Side-chain replacements in a minibinder for carboxymuconolactone decarboxylase

The target was carboxymuconolactone decarboxylase: MEAVQKLDASNALDNKTKTLAYLAVLAATGLTSGFPFHVQHAKSLGASRDEVIGAVLVGLPAVGHKVIQALPAALEAYDSHE

The starting minibinder was: NNKKHSLKDSKETLSIVIKNFKKEAKRAGDSSLVNLFSDLLELIDKEDYDKAFEKIKEGRKKYSDDSIADLENYFIAQEIQ

Every structure here was predicted, and every binding outcome was inferred from those models without measurement.

The starting design served as the template for the first variant, V17W+Q78T. In binder helix 1, V17 lay against target L57 and I68, while Q78 in helix 4 grazed target Q69. The pair was predicted to weaken binding. No reliable complex emerged, so new contacts could not be assigned, but tryptophan may have been too bulky for the space that valine filled.

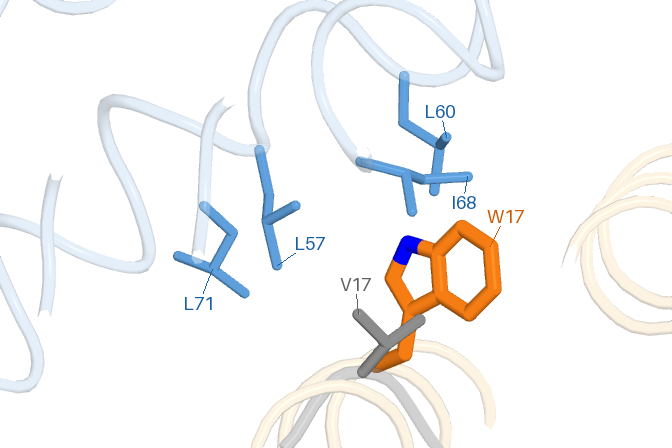
V17W near target L57, L60, I68 and L71, with the old side chain gray, the new one orange and target residues blue. These views use one predicted model apiece and draw its polar contacts as dashes; the discussion ignores those that don't recur across predictions.

T13D+D70N changed a helix 1 threonine that touched target L71 and a helix 4 aspartate that met target L60 and G64. This variant was a poorer predicted binder, with an uncertain placement. A carboxylate beside leucine would be costly to strip of water, although removing the charge at binder position 70 could also have mattered.

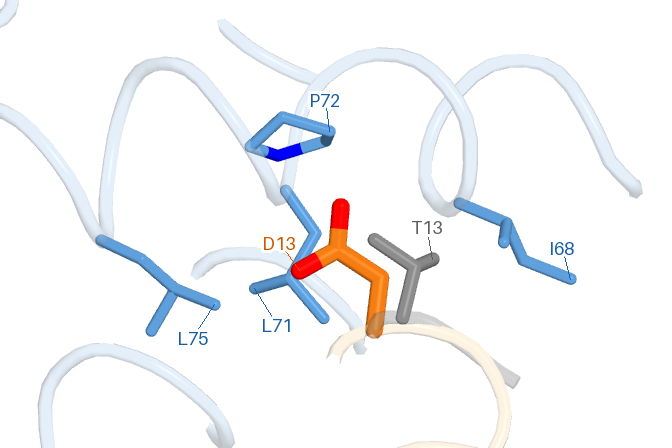
T13D overlaid on the template's pose, beside target I68, L71, P72 and L75.

In I16F+Y74I, the replaced residues were I16 of helix 1, resting on target I53 and L71, and Y74 of helix 4, resting on target I68 and Q69. Predicted binding weakened, and the binding mode was unresolved. Both new side chains were hydrophobic, which suggested that shape mattered as well as nonpolar character.

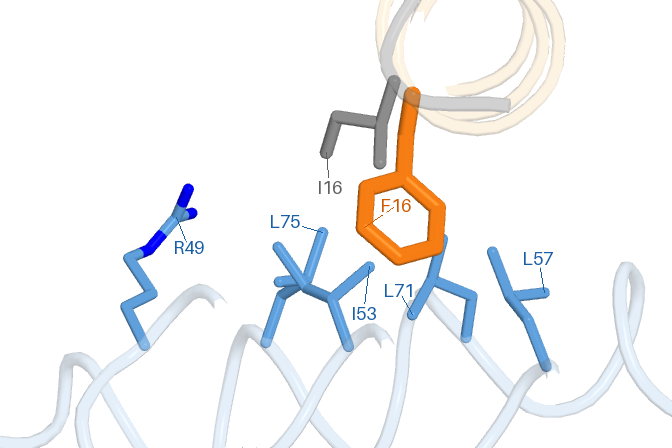
I16F overlaid on the template's pose, among target I53, L57, L71 and L75.

N73Q+A77Y enlarged two helix 4 residues: N73 contacted target H65, and A77 brushed target H65 and Q69. The result was a poorer predicted binder that could not be placed with confidence. Larger side chains may have held the helix away from the target.

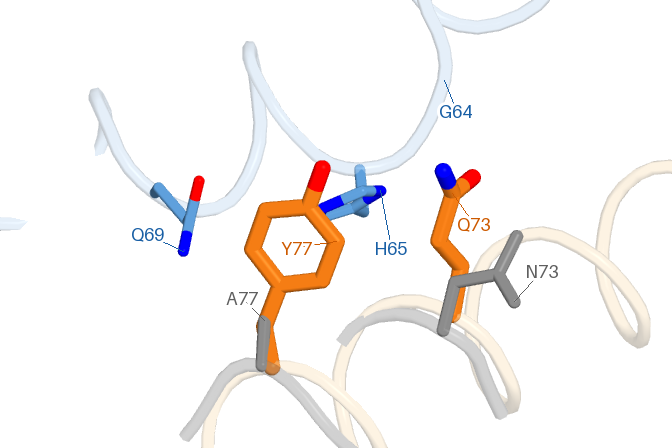
N73Q+A77Y overlaid on the template's pose, facing target G64, H65 and Q69.

T13I+Q78Y replaced the threonine beside target L71 and the glutamine at the edge of target Q69. Predicted binding was essentially unchanged, and the template was retained. Binder I13 reached target P72 as well as L71, while Y78 remained peripheral. Elsewhere, binder H5 gained contact with target P72 and N20 with target L60, but binder V17, D70 and Y74 lost target L57, L60 and Q69, respectively. The gains and losses may have cancelled.

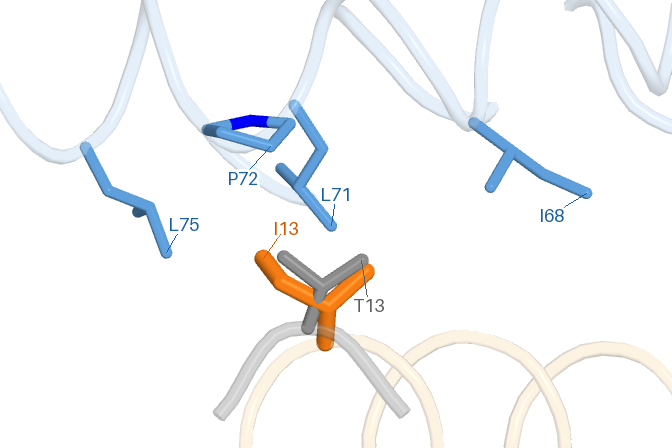
T13I beside target I68, L71, P72 and L75.

N20S+Y74N shortened a helix 1 residue that scarcely reached target L57, along with the tyrosine covering target I68 and Q69. These replacements were predicted to weaken binding. The model gave no dependable contacts, but a small polar amide would plausibly cover an isoleucine less well than a ring.

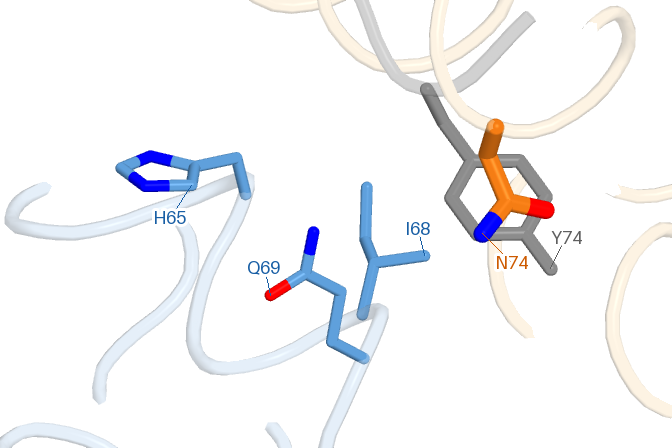
Y74N facing target H65, I68 and Q69.

I16A+Y74F trimmed the isoleucine on target I53 and L71 and removed the hydroxyl from the ring on target I68 and Q69. The variant was a poorer predicted binder with no settled orientation. Alanine may have left a gap in the hydrophobic packing, although the effects of the two replacements could not be separated.

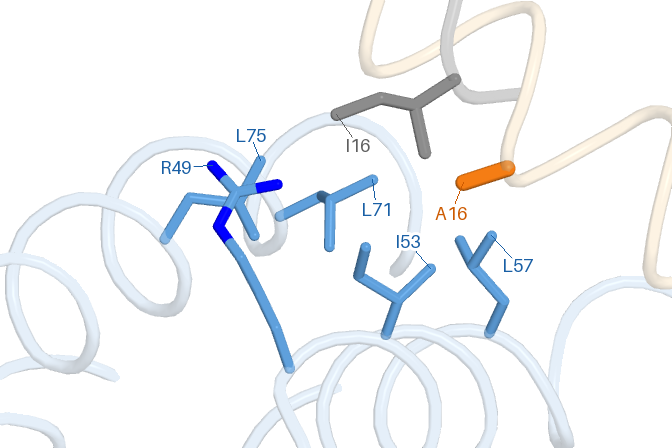
I16A among target I53, L57, L71 and L75.

Y63N+D70K altered a binder loop residue with no lasting target contact and reversed the charge beside target L60 and G64. Binding was predicted to weaken, and the complex was ill defined. Lysine may have been too long or unsuitably charged for that site, or the loop replacement may have disturbed the binder itself.

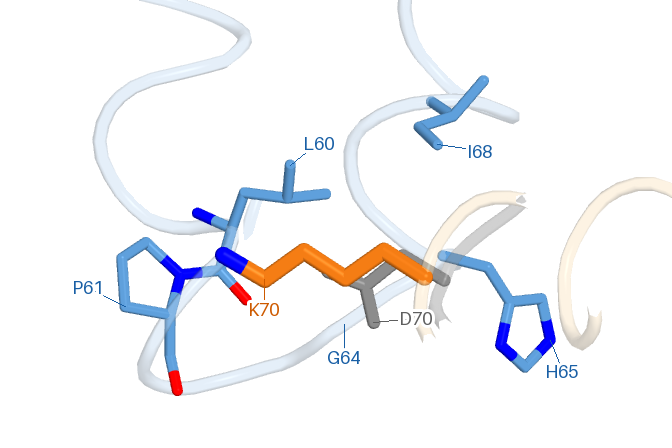
D70K overlaid on the template's pose, near target L60, G64, H65 and I68.

N20I+N73S replaced two asparagines, one in helix 1 skimming target L57 and one in helix 4 against target H65. The pair was predicted to strengthen binding, and this variant became the template. Binder I20 lightly touched target I53 and L57, while S73 kept the contact with target H65. Isoleucine plausibly suited its nonpolar neighbours better than an amide had, but such small contact changes did not clearly explain the gain or assign it to either replacement.

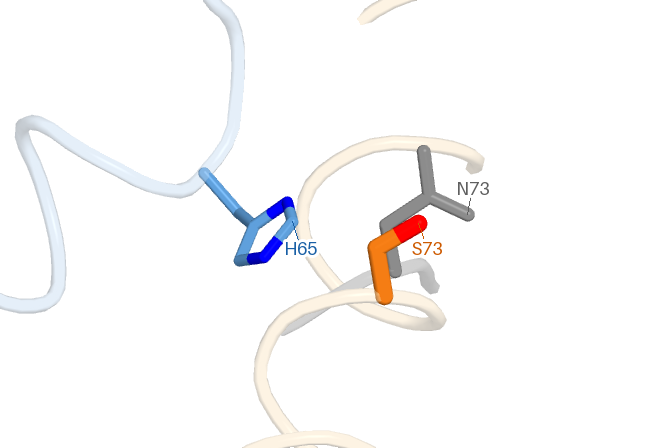
N73S beside target H65.

On the new template, D70L+Y74W changed the helix 4 aspartate at target L60 and G64 and the tyrosine at target I68 and Q69. It was a far poorer predicted binder and lacked a trustworthy pose. Added hydrophobic surface was evidently not enough: the indole may have been too large, or the aspartate's polarity may have been useful.

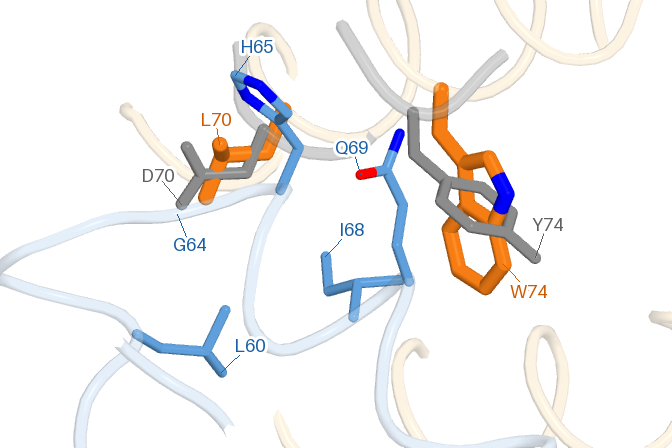
D70L+Y74W facing target L60, G64, H65, I68 and Q69.

I16L+D70Q replaced I16, which in this template touched target I53, L71 and L75, and again the aspartate at target L60 and G64. Predicted binding weakened sharply, leaving no contacts that could be read reliably. Moving the branch point at binder position 16, or lengthening and neutralizing position 70, may have spoiled a close fit.

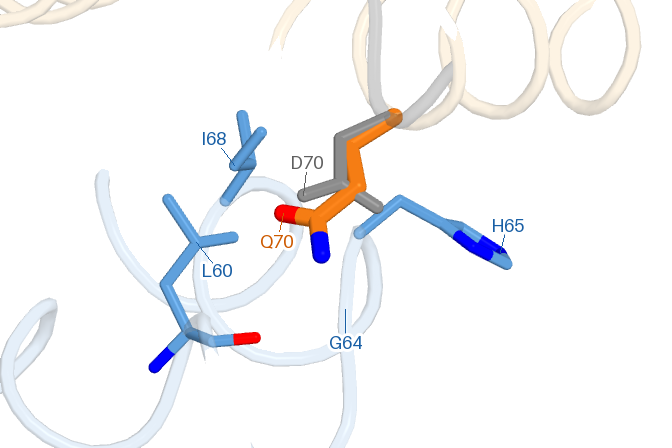
D70Q overlaid on the template's pose, near target L60, G64, H65 and I68.

D9I+R60F exchanged two charged binder residues for hydrophobic ones. D9 in helix 1 just reached target P72, and R60 in helix 3 had no consistent target contact. The variant was a much poorer predicted binder. Its placement was uncertain, so contacts offered no explanation, though phenylalanine in helix 3 might have unsettled the binder's fold.

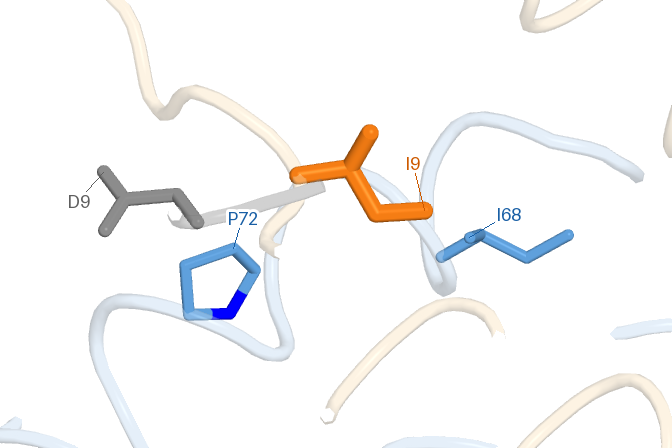
D9I overlaid on the template's pose, near target I68 and P72.

D9N+E12W neutralized the same aspartate near target P72, together with E12 in helix 1. That glutamate formed a salt bridge with target R49 and leaned on target L75, although it also lay near the like charge of target D79. The pair was predicted to weaken binding greatly, and no clear complex formed in the model. Tryptophan could not supply the salt bridge, a loss that may have outweighed any relief of repulsion.

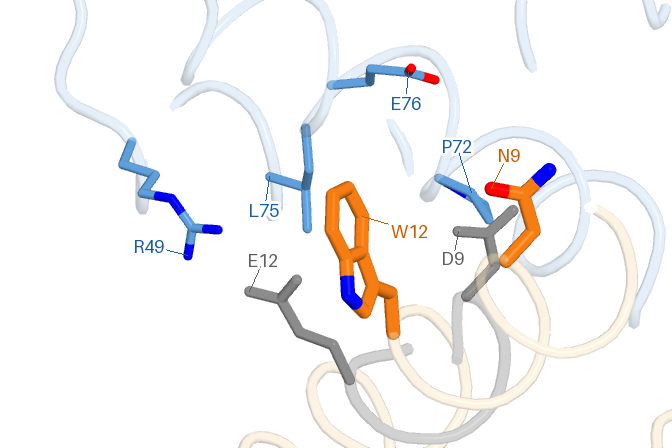
D9N+E12W near target R49, P72, L75 and E76.

T13D+Y74L changed the threonine now resting on target L71 and P72 and the tyrosine on target I68 and Q69. A poorer predicted binder resulted, with its orientation in doubt. As in the earlier variant containing T13D, a charge would have faced nonpolar side chains, and loss of the flat ring could have added to the cost.

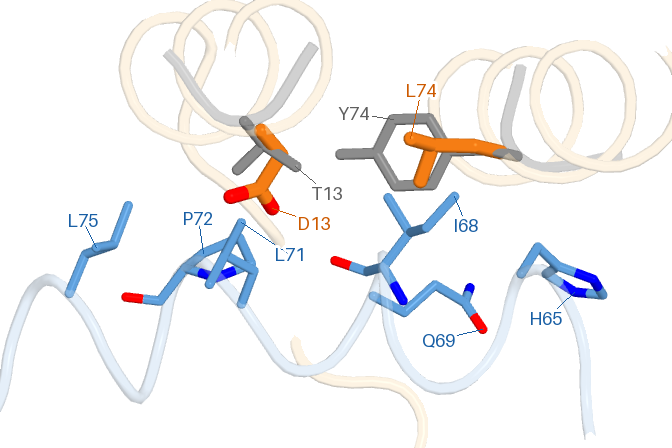
T13D+Y74L overlaid on the template's pose, along target I68, Q69, L71 and P72.

I16L+Y74W placed an isomer of isoleucine at the site touching target I53, L71 and L75, and a larger ring at the site touching target I68 and Q69. Binding was predicted to be much weaker, and the interface was unresolved. Each replacement had already appeared in a much poorer variant, consistent with strict shape requirements, but neither was examined alone.

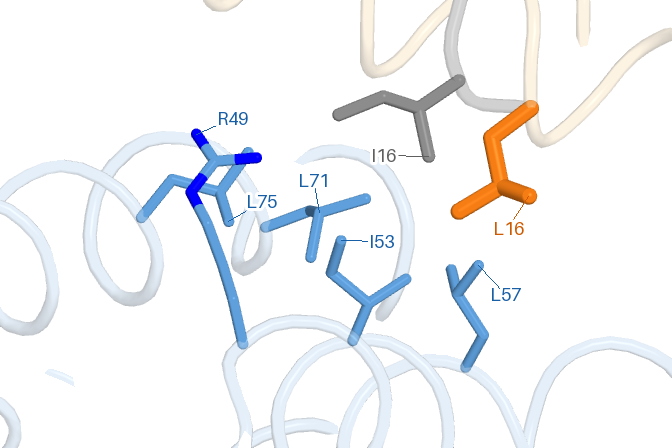
I16L among target I53, L57, L71 and L75.

D9V+Y74F replaced the aspartate at the fringe of target P72 and the tyrosine against target I68 and Q69. This variant was a far better predicted binder and became the template. Binder V9 now sat against target P72, and F74 contacted target I68, Q69 and P72. Binder H5, I20 and F21 gained contacts with target E76, L60 and I68, respectively, while D70 lost target L60 and S73 lost target H65.

Removing a carboxylate and a hydroxyl probably let both helices close around the target's nonpolar proline ring, although neither replacement could be credited alone. The earlier loss with I16A+Y74F may therefore have reflected the alanine. Likewise, the loss with D9I+R60F could have come from R60F or from the extra bulk of isoleucine over valine.

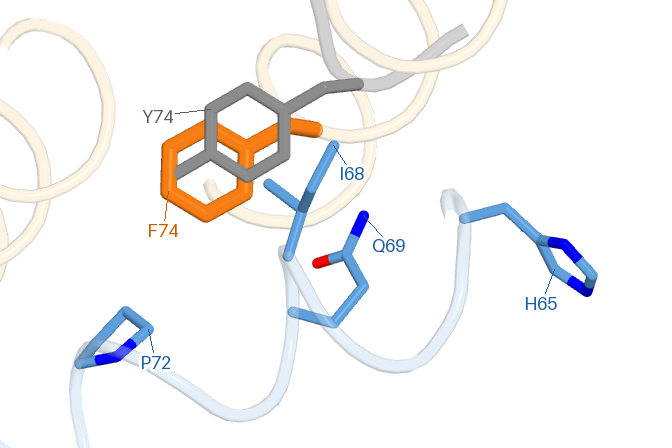
Y74F facing target H65, I68, Q69 and P72.

A77S+E79G, made on this template, changed the helix 4 alanine that grazed target Q69 and a binder loop glutamate with no persistent target contact. It was a far poorer predicted binder, without a dependable pose. The old contacts did not account for this, but serine and glycine both favor helices less than the residues they replaced and may have frayed the end of helix 4.

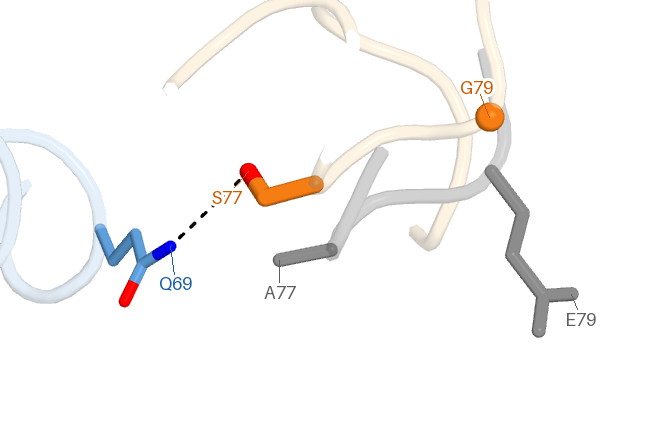
A77S+E79G near target Q69.

I16V+F74Q shortened the isoleucine on target I53 and L71 and put an amide in place of the ring on target I68, Q69 and P72. The replacements were predicted to weaken binding severely. New contacts could not be established, but both helices had given up nonpolar surface at central positions, a likely cause.

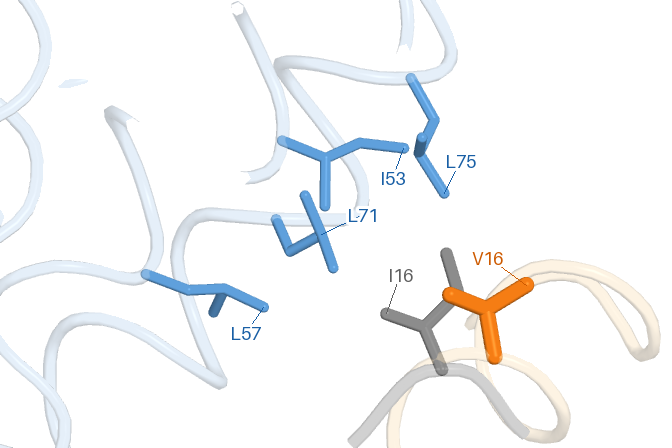
I16V overlaid on the template's pose, among target I53, L57, L71 and L75.

S6K+A77S altered a helix 1 serine with no regular target contact and, once more, the alanine near target Q69. Predicted binding was much weaker. Binder K6 made no steady contact either, whereas S77 formed a hydrogen bond to target Q69. Binder S73 lost its backbone hydrogen bond to that glutamine and returned to target H65, and binder H5 lost target E76. The new hydrogen bond may have competed with a more useful arrangement, although an effect of the lysine was not excluded.

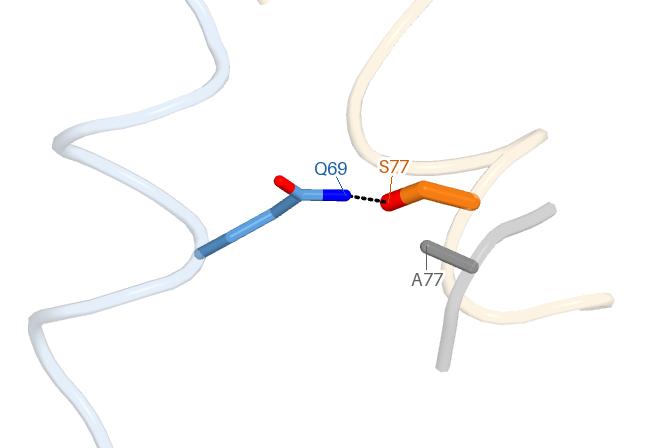
A77S beside target Q69.

The best design carried D9V+N20I+N73S+Y74F and was a far better predicted binder than the starting design, with a confidently modelled interface. Its sequence was: NNKKHSLKVSKETLSIVIKIFKKEAKRAGDSSLVNLFSDLLELIDKEDYDKAFEKIKEGRKKYSDDSIADLESFFIAQEIQ

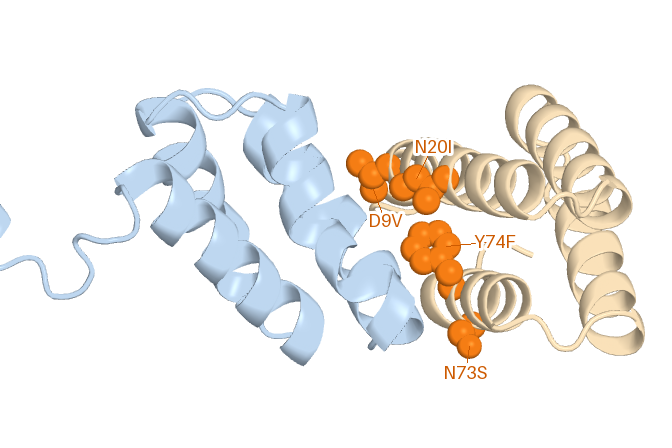
The whole final complex, with the target pale blue, the binder pale orange and the side chains of D9V+N20I+N73S+Y74F as orange spheres.

The predictions favored a closely fitted, largely nonpolar face on binder helices 1 and 4. In helix 1, this meant V9 on target P72, an uncharged T13 on target L71 and P72, I16 on target I53 and L71, and a compact V17 on target L57 and I68. Binder I20 and F21 extended the patch to target L60. In helix 4, the favored residues were phenylalanine at position 74, spanning target I68, Q69 and P72, aspartate at 70, against target G64, H65 and I68, serine at 73, with its backbone hydrogen bond to target Q69, and alanine at 77. At the rim, binder E12 paired with target R49, and binder H5 met target E76.

The predictions disfavored variants that put a charge at binder position 13, reshaped I16, enlarged V17, removed the acid at 12 or 70, replaced A77, or gave position 74 an aliphatic chain, an amide or an indole. Because replacements always came in pairs, each of these preferences remained an inference about a position from the combinations in which it was changed.